# A nanobody against a Bacteroidota helix-turn-helix protein

The target, a helix-turn-helix domain protein from Bacteroidota: MIRDSDKITLKQLGGRIKVLRLAKKLTFRKMALRCNVDFSDIQKIESGKVNITVITLIELAKALEVEPMELLNFNES

The starting nanobody (VHH): QVQLQESGGGLVQAGGSLRLSCTVSGRIDDFSFLGWFRQAAGKGREFVAAMWVSNNKTYHTDSVKGRFTISKDSAKNTMYLQMNSLKPEDTAVYYCAHFSVGDNYDDEDDLDNWGQGTQVTVSS

The site is largely helical. In CDR1, F31 rests on target I8, and F33 on target G15 and V19. Y59 in CDR2 covers target R16 and V19, while V101 in CDR3 meets target K11. The framework contributes F37 against target L22, E46 against target K25, and F47 against target V19 and A23.

Residues belong to the nanobody unless marked as the target's, and numbering is sequential along each chain. All structures and binding effects here come from computation rather than measurement. Each step mutates the incumbent, the best design so far.

## CDR1 and target I8

Step 1 tries F31V, removing the ring that lies on target I8, and predicted binding drops. The variant has no reliable pose, so we can only infer that valine is too short to replace the ring.

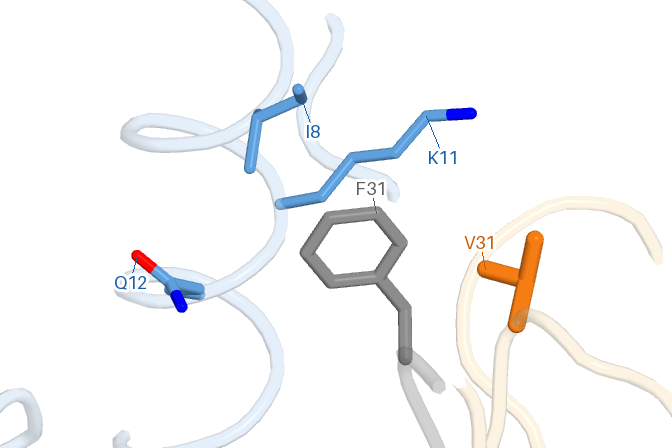
F31V near target I8, K11 and Q12, with the old side chain gray, the new one orange and target residues blue. The close-ups each come from a single predicted structure, whose polar contacts are dashed; the description keeps to bonds found in a majority of the models.

Step 2 replaces the same ring on target I8 with lysine. F31K shifts modelled binding unfavorably, and again the pose is uncertain. Neither a small hydrophobe nor a flexible cation seems to substitute for phenylalanine, so F31 stays.

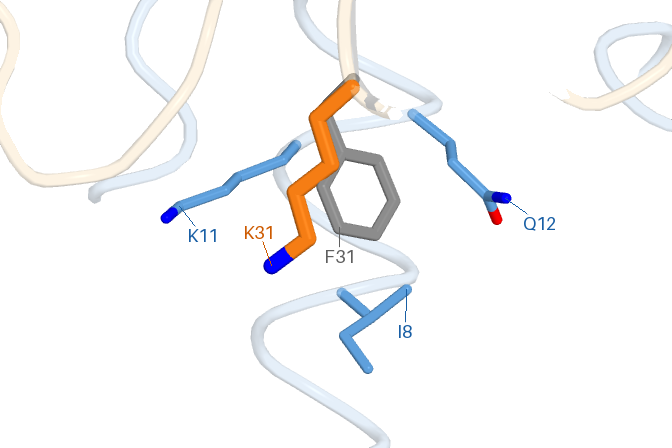
F31K, laid onto the earlier pose, with target I8, K11 and Q12.

## CDR3 and CDR2 along the helices and tail

Step 3 mutates E108, which grazes target L22 and T27. With E108V, the complex is predicted to form far more readily, and this becomes the incumbent. Valine itself only brushes target L22, but elsewhere K57 reaches target F74, N104 settles on target F28, and the V101 backbone hydrogen-bonds to target K18. Removing a charge beside a leucine may let the whole nanobody seat better.

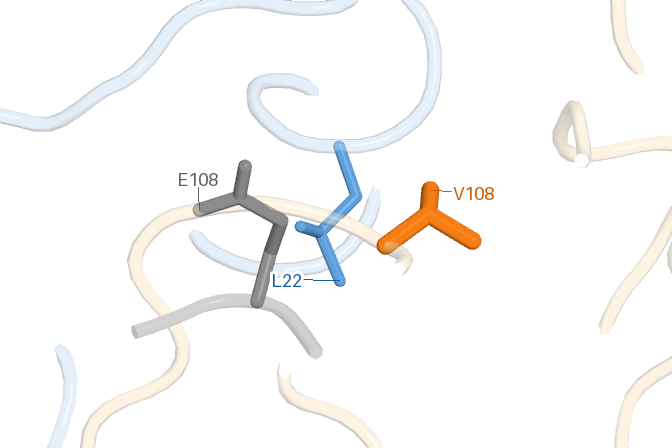
E108V beside target L22, with the old binder laid onto the new pose.

Step 4, N104E, changes the asparagine lying against target F28 and Q43. Computed binding is weaker than the incumbent's. Glutamate only skims target F28, Q43 and S47, perhaps because a carboxylate is costly to pull out of water.

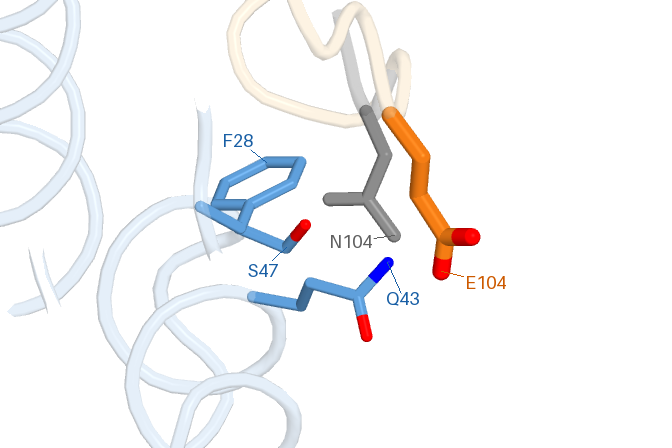
N104E with target F28, Q43 and S47.

Step 5 pairs Y59K with S100K; the tyrosine covers target R16 and V19, and the serine hardly reaches target K18. The variant is expected to bind far more weakly, and it cannot be placed reliably. New lysines near basic target residues suggest repulsion, though either mutation could be responsible.

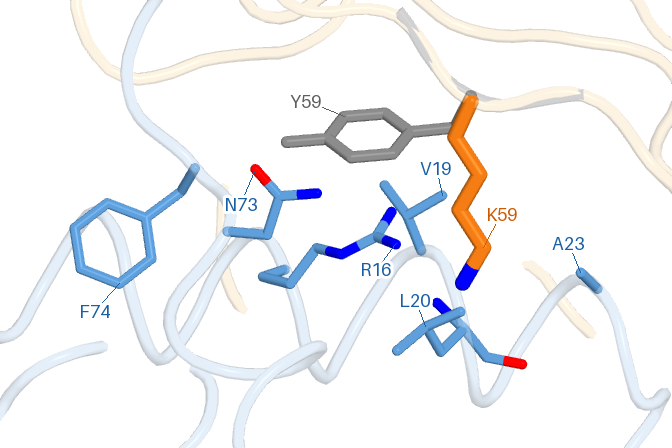
Y59K, laid onto the earlier pose, with target R16, V19, L20 and A23.

Step 6 tries K57N, where lysine hydrogen-bonds to target N73 and lies along target N73 and F74. Predicted binding rises, and the mutation is kept. Asparagine stays against target F74 and hydrogen-bonds to its backbone, so a short, neutral amide probably fits the main chain of this tail better.

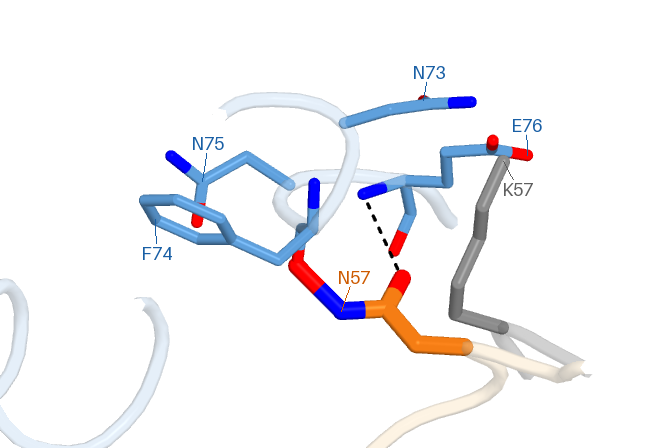
K57N with target N73, F74, N75 and E76.

## Across the three loops

Step 7 combines N104Y and D107T. N104 touches target F28 and Q43 and now hydrogen-bonds to target S47, while D107 grazes target R21, L22 and T27. The pair leaves modelled binding about where it was and is not kept. Tyrosine leans on target Q43 and S47 without the hydrogen bond, and threonine brushes target L22 and T27. Gains and losses may cancel.

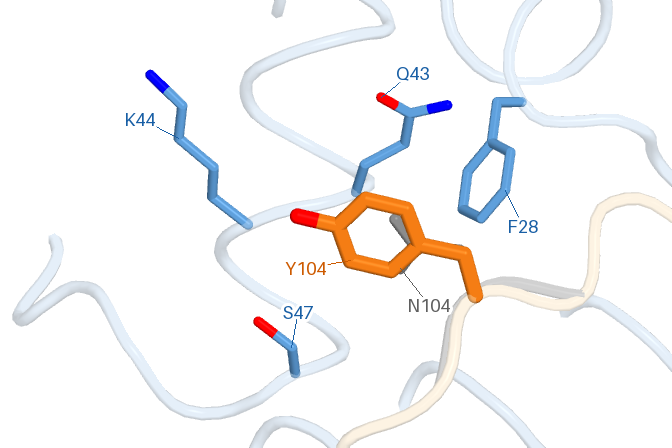
N104Y with target F28, Q43, K44 and S47.

Step 8 enlarges F31, which sits on target I8 and K11, and A50, which just reaches target V19. With F31W and A50F, the complex is predicted to form far less readily. Tryptophan keeps the same partners and F50 presses on target V19, but N104 leaves target F28 and Q43. Target K25 trades its salt bridge with nanobody E46 for contacts with V108 and the R45 backbone. Bulk at either position may displace the nanobody.

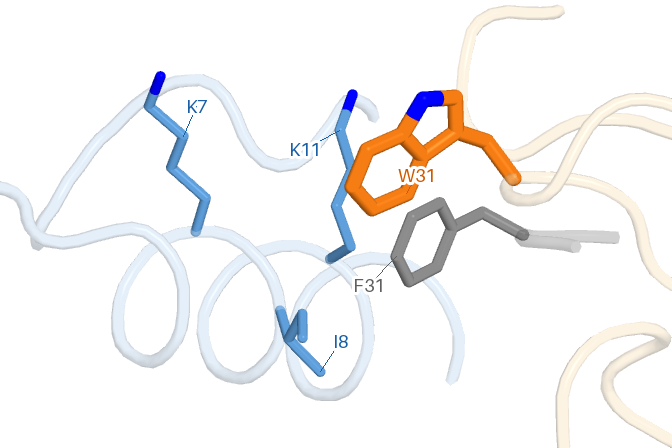
F31W with target K7, I8 and K11.

Step 9 returns to N104E, now alongside N57, replacing the amide that meets target F28, Q43 and S47. Computed binding is again weaker than the incumbent's. Those contacts become marginal, the hydrogen bond goes, and Y105 comes off target K18, consistent with an acid being unwelcome here.

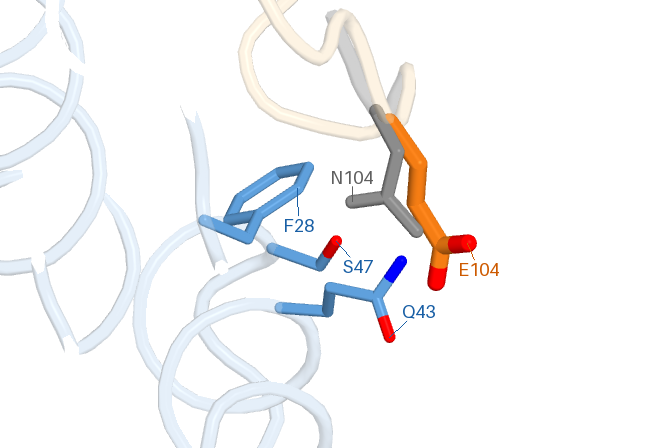
N104E beside target F28, Q43 and S47.

Step 10 makes N57G and D106T. N57 holds target F74, while D106 lies on target T27 and F28 and hydrogen-bonds to the latter's backbone. The variant is expected to bind more weakly. Glycine only skims the target's tail, and threonine loses target F28, though it retains target T27 and a main-chain hydrogen bond to target R21. Either lost hydrogen bond could account for the decline.

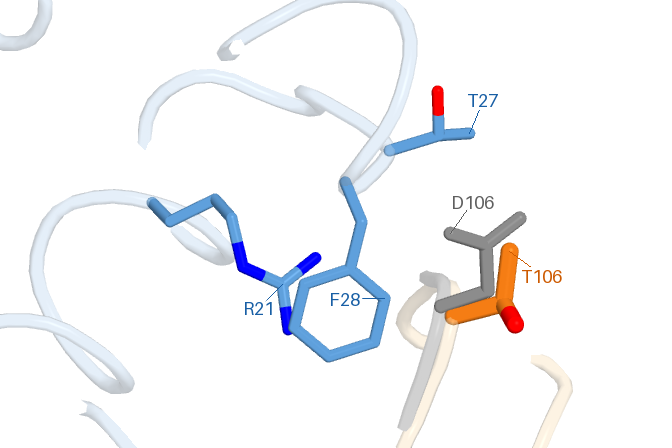
D106T with target R21, T27 and F28.

## The helix face around target K18

Step 11 tries Y59F with V101P. Y59 covers target R16 and V19; V101 fits against target K11, G15 and S47, its backbone bonded to target K18. Predicted binding drops sharply. Phenylalanine keeps the tyrosine's partners, whereas proline retains only target G15. The E46 salt bridge breaks, W52 leaves target Q12, and N104 leaves target F28 while gaining a hydrogen bond to target Q43. Proline, which constrains the backbone, is the likelier cause, but it is not tested alone.

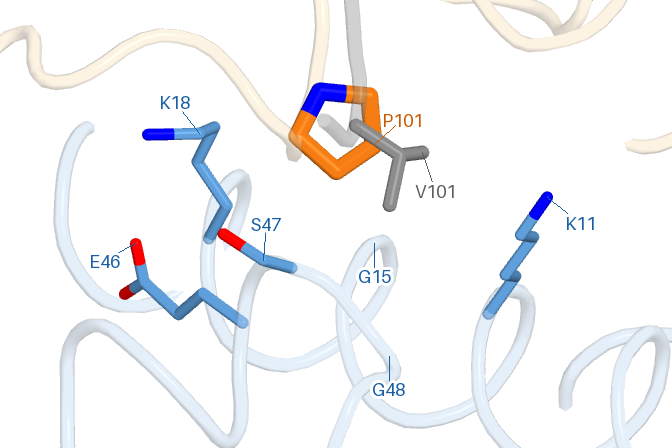
V101P with target K11, G15, K18 and S47.

Step 12 swaps the ring over target R16 and V19 for methionine. Y59M leaves modelled binding essentially unchanged, so the incumbent stays. Methionine keeps those partners and adds target L20, although the salt bridge to target K25 is lost. Hydrophobic coverage seems to matter more here than aromaticity.

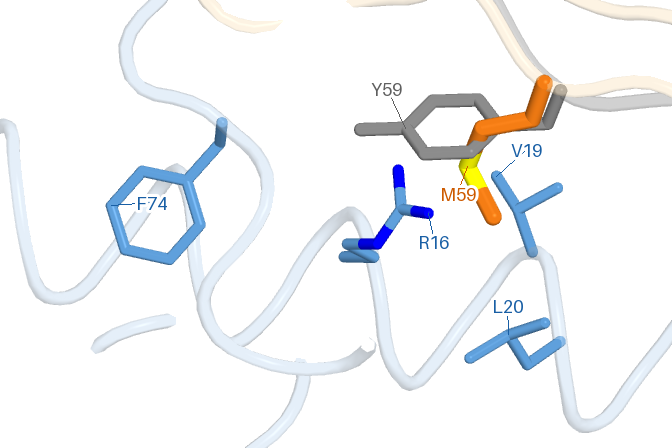
Y59M with target R16, V19, L20 and F74.

Step 13 mutates the valine nestled among target K11, G15 and S47. With V101E, the complex is predicted to form far less readily. The backbone hydrogen bond to target K18 survives, but the packing disappears. Despite the nearby target lysines, this spot appears to prefer a compact, nonpolar side chain.

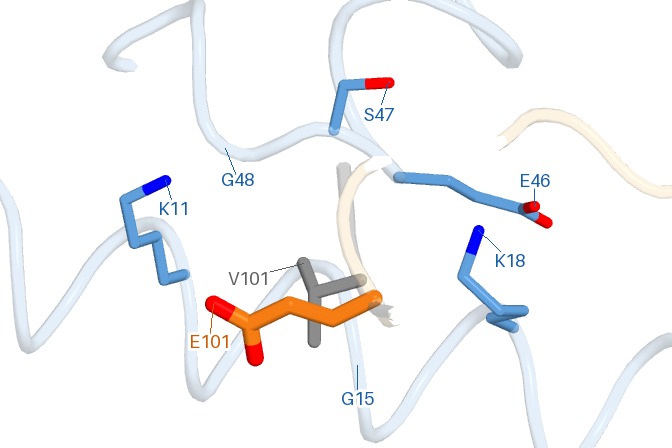
V101E with target K11, G15, K18, E46 and S47.

## The rim and the length of CDR3

Step 14 combines T58A and D107T; T58 grazes target R16, and D107 grazes target R21, L22 and T27. Computed binding is stronger than the incumbent's, and both mutations carry forward. The new residues remain peripheral, while the N57 hydrogen bond shifts from the backbone of target F74 to that of target N73. These contacts do not clearly explain the gain, and neither mutation can take sole credit.

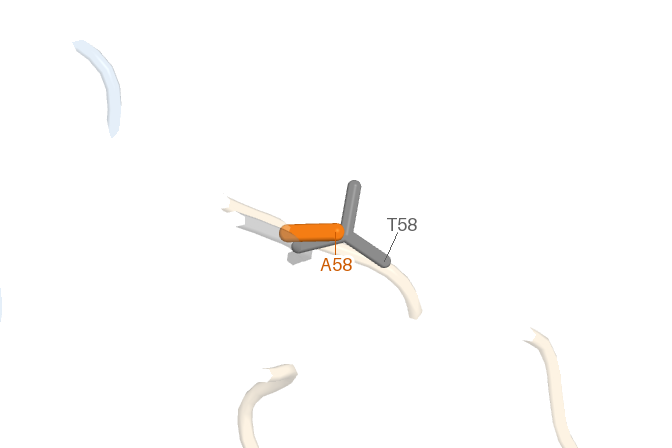
T58A, with no target residue close enough to draw.

Step 15, D103K, reverses the charge of a residue whose backbone hydrogen-bonds to target K18. Expected binding is on par with the incumbent, which stays. The bond persists, presumably because it does not depend on the side chain.

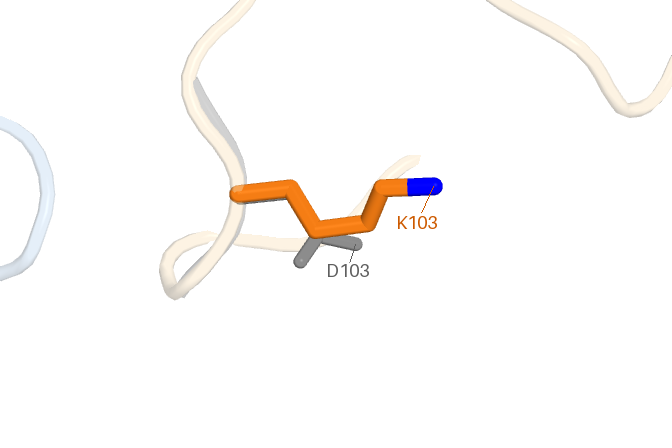
D103K, with no target residue near enough to show.

Step 16 tries N104T at the asparagine contacting target F28, Q43 and S47. Predicted binding holds steady, and N104 stays. Threonine keeps only target F28, suggesting that the hydrogen bond to target S47 is dispensable and that charge better explains the glutamate result.

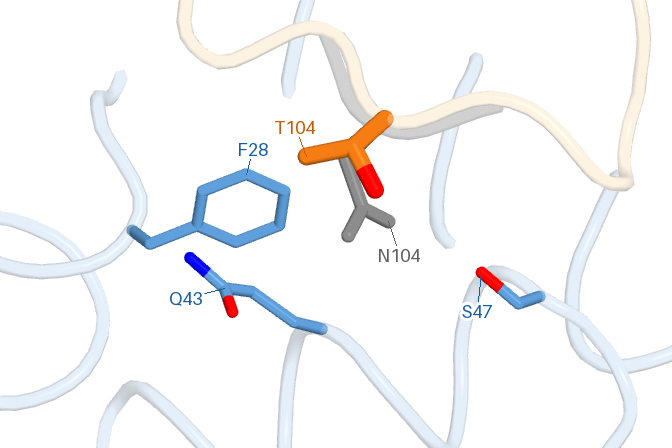
N104T with target F28, Q43 and S47.

Step 17 adds a side chain to G102, which lightly touches target S47. G102S leaves modelled binding about level and is not adopted. Serine brushes target K11 and S47, apparently finding room but little to hold.

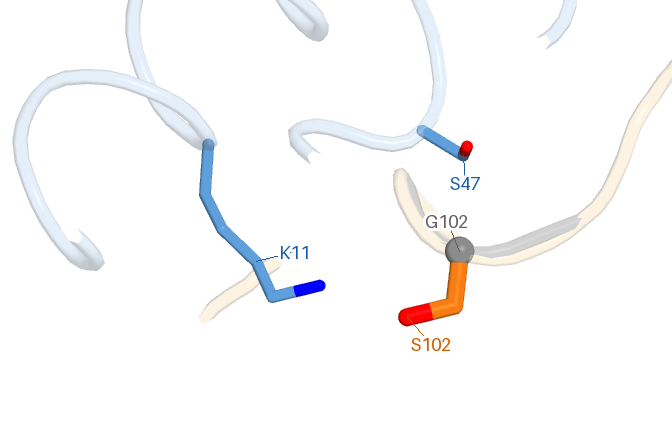
G102S with target K11 and S47.

Step 18 lengthens D29, a CDR1 residue with no lasting target contact. With D29E, the complex is predicted to form about as readily, so the incumbent stands. N57 regains its bond to the backbone of target F74, but glutamate remains unengaged and probably faces solvent.

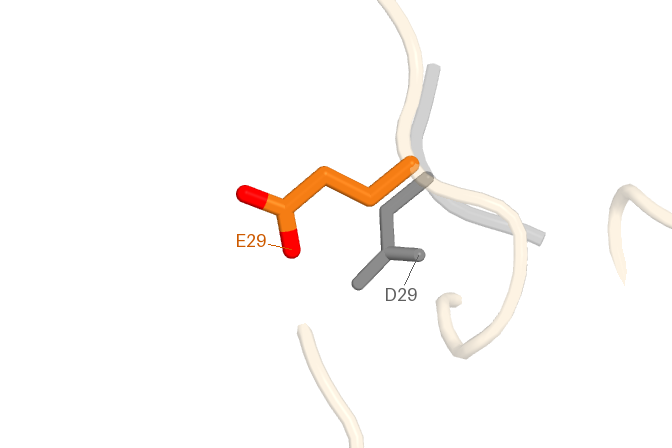
D29E, with no target residue within drawing range.

Step 19, F99W, enlarges the ring seated on target K18 and V19. Computed binding is weaker than the incumbent's. Tryptophan only skims target K18, V19 and L22, Y105 leaves target K18, and the salt bridge to target K25 breaks. The indole is probably too large to seat here.

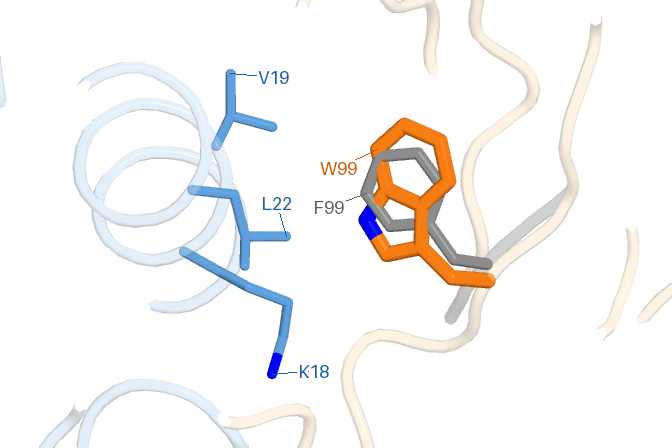
F99W with target K18, V19 and L22.

## The whole interface

The best design carries K57N, T58A, D107T and E108V. It has a confidently modelled interface and is predicted to bind far better than the starting nanobody.

Its sequence: QVQLQESGGGLVQAGGSLRLSCTVSGRIDDFSFLGWFRQAAGKGREFVAAMWVSNNNAYHTDSVKGRFTISKDSAKNTMYLQMNSLKPEDTAVYYCAHFSVGDNYDTVDDLDNWGQGTQVTVSS

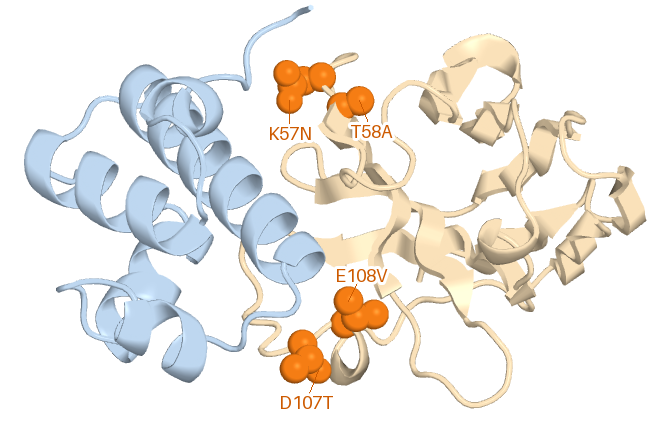
The final complex, with the target pale blue, the nanobody pale orange and side chains that differ from the start as orange spheres.

The predictions favor hydrophobic coverage of the target helix from I8 to A23, supplied by nanobody F31, F33, F47, W52, Y59, F99 and V101. Fit seems to count for more than bulk: phenylalanine is preferred at 31 and 99, valine at 101, and tyrosine or methionine at 59.

Around that core, they favor hydrogen bonds involving main chain. The short polar side chains of N57 and D106 hold the target's backbone at its tail and at F28, while the CDR3 backbone engages target K18 and R21. Position 104 suits a neutral residue, and 108, beside target L22, does far better with valine than glutamate. Positions 29, 102 and 103 tolerate the changes tried.

They disfavor glutamate at 101 or 104, valine or lysine at 31, and tryptophan at 99. On the less specific evidence of paired mutations, they also argue against lysines facing target R16 and K18, extra bulk at 31 and 50, proline at 101, and removing the side-chain hydrogen bonds at 57 and 106.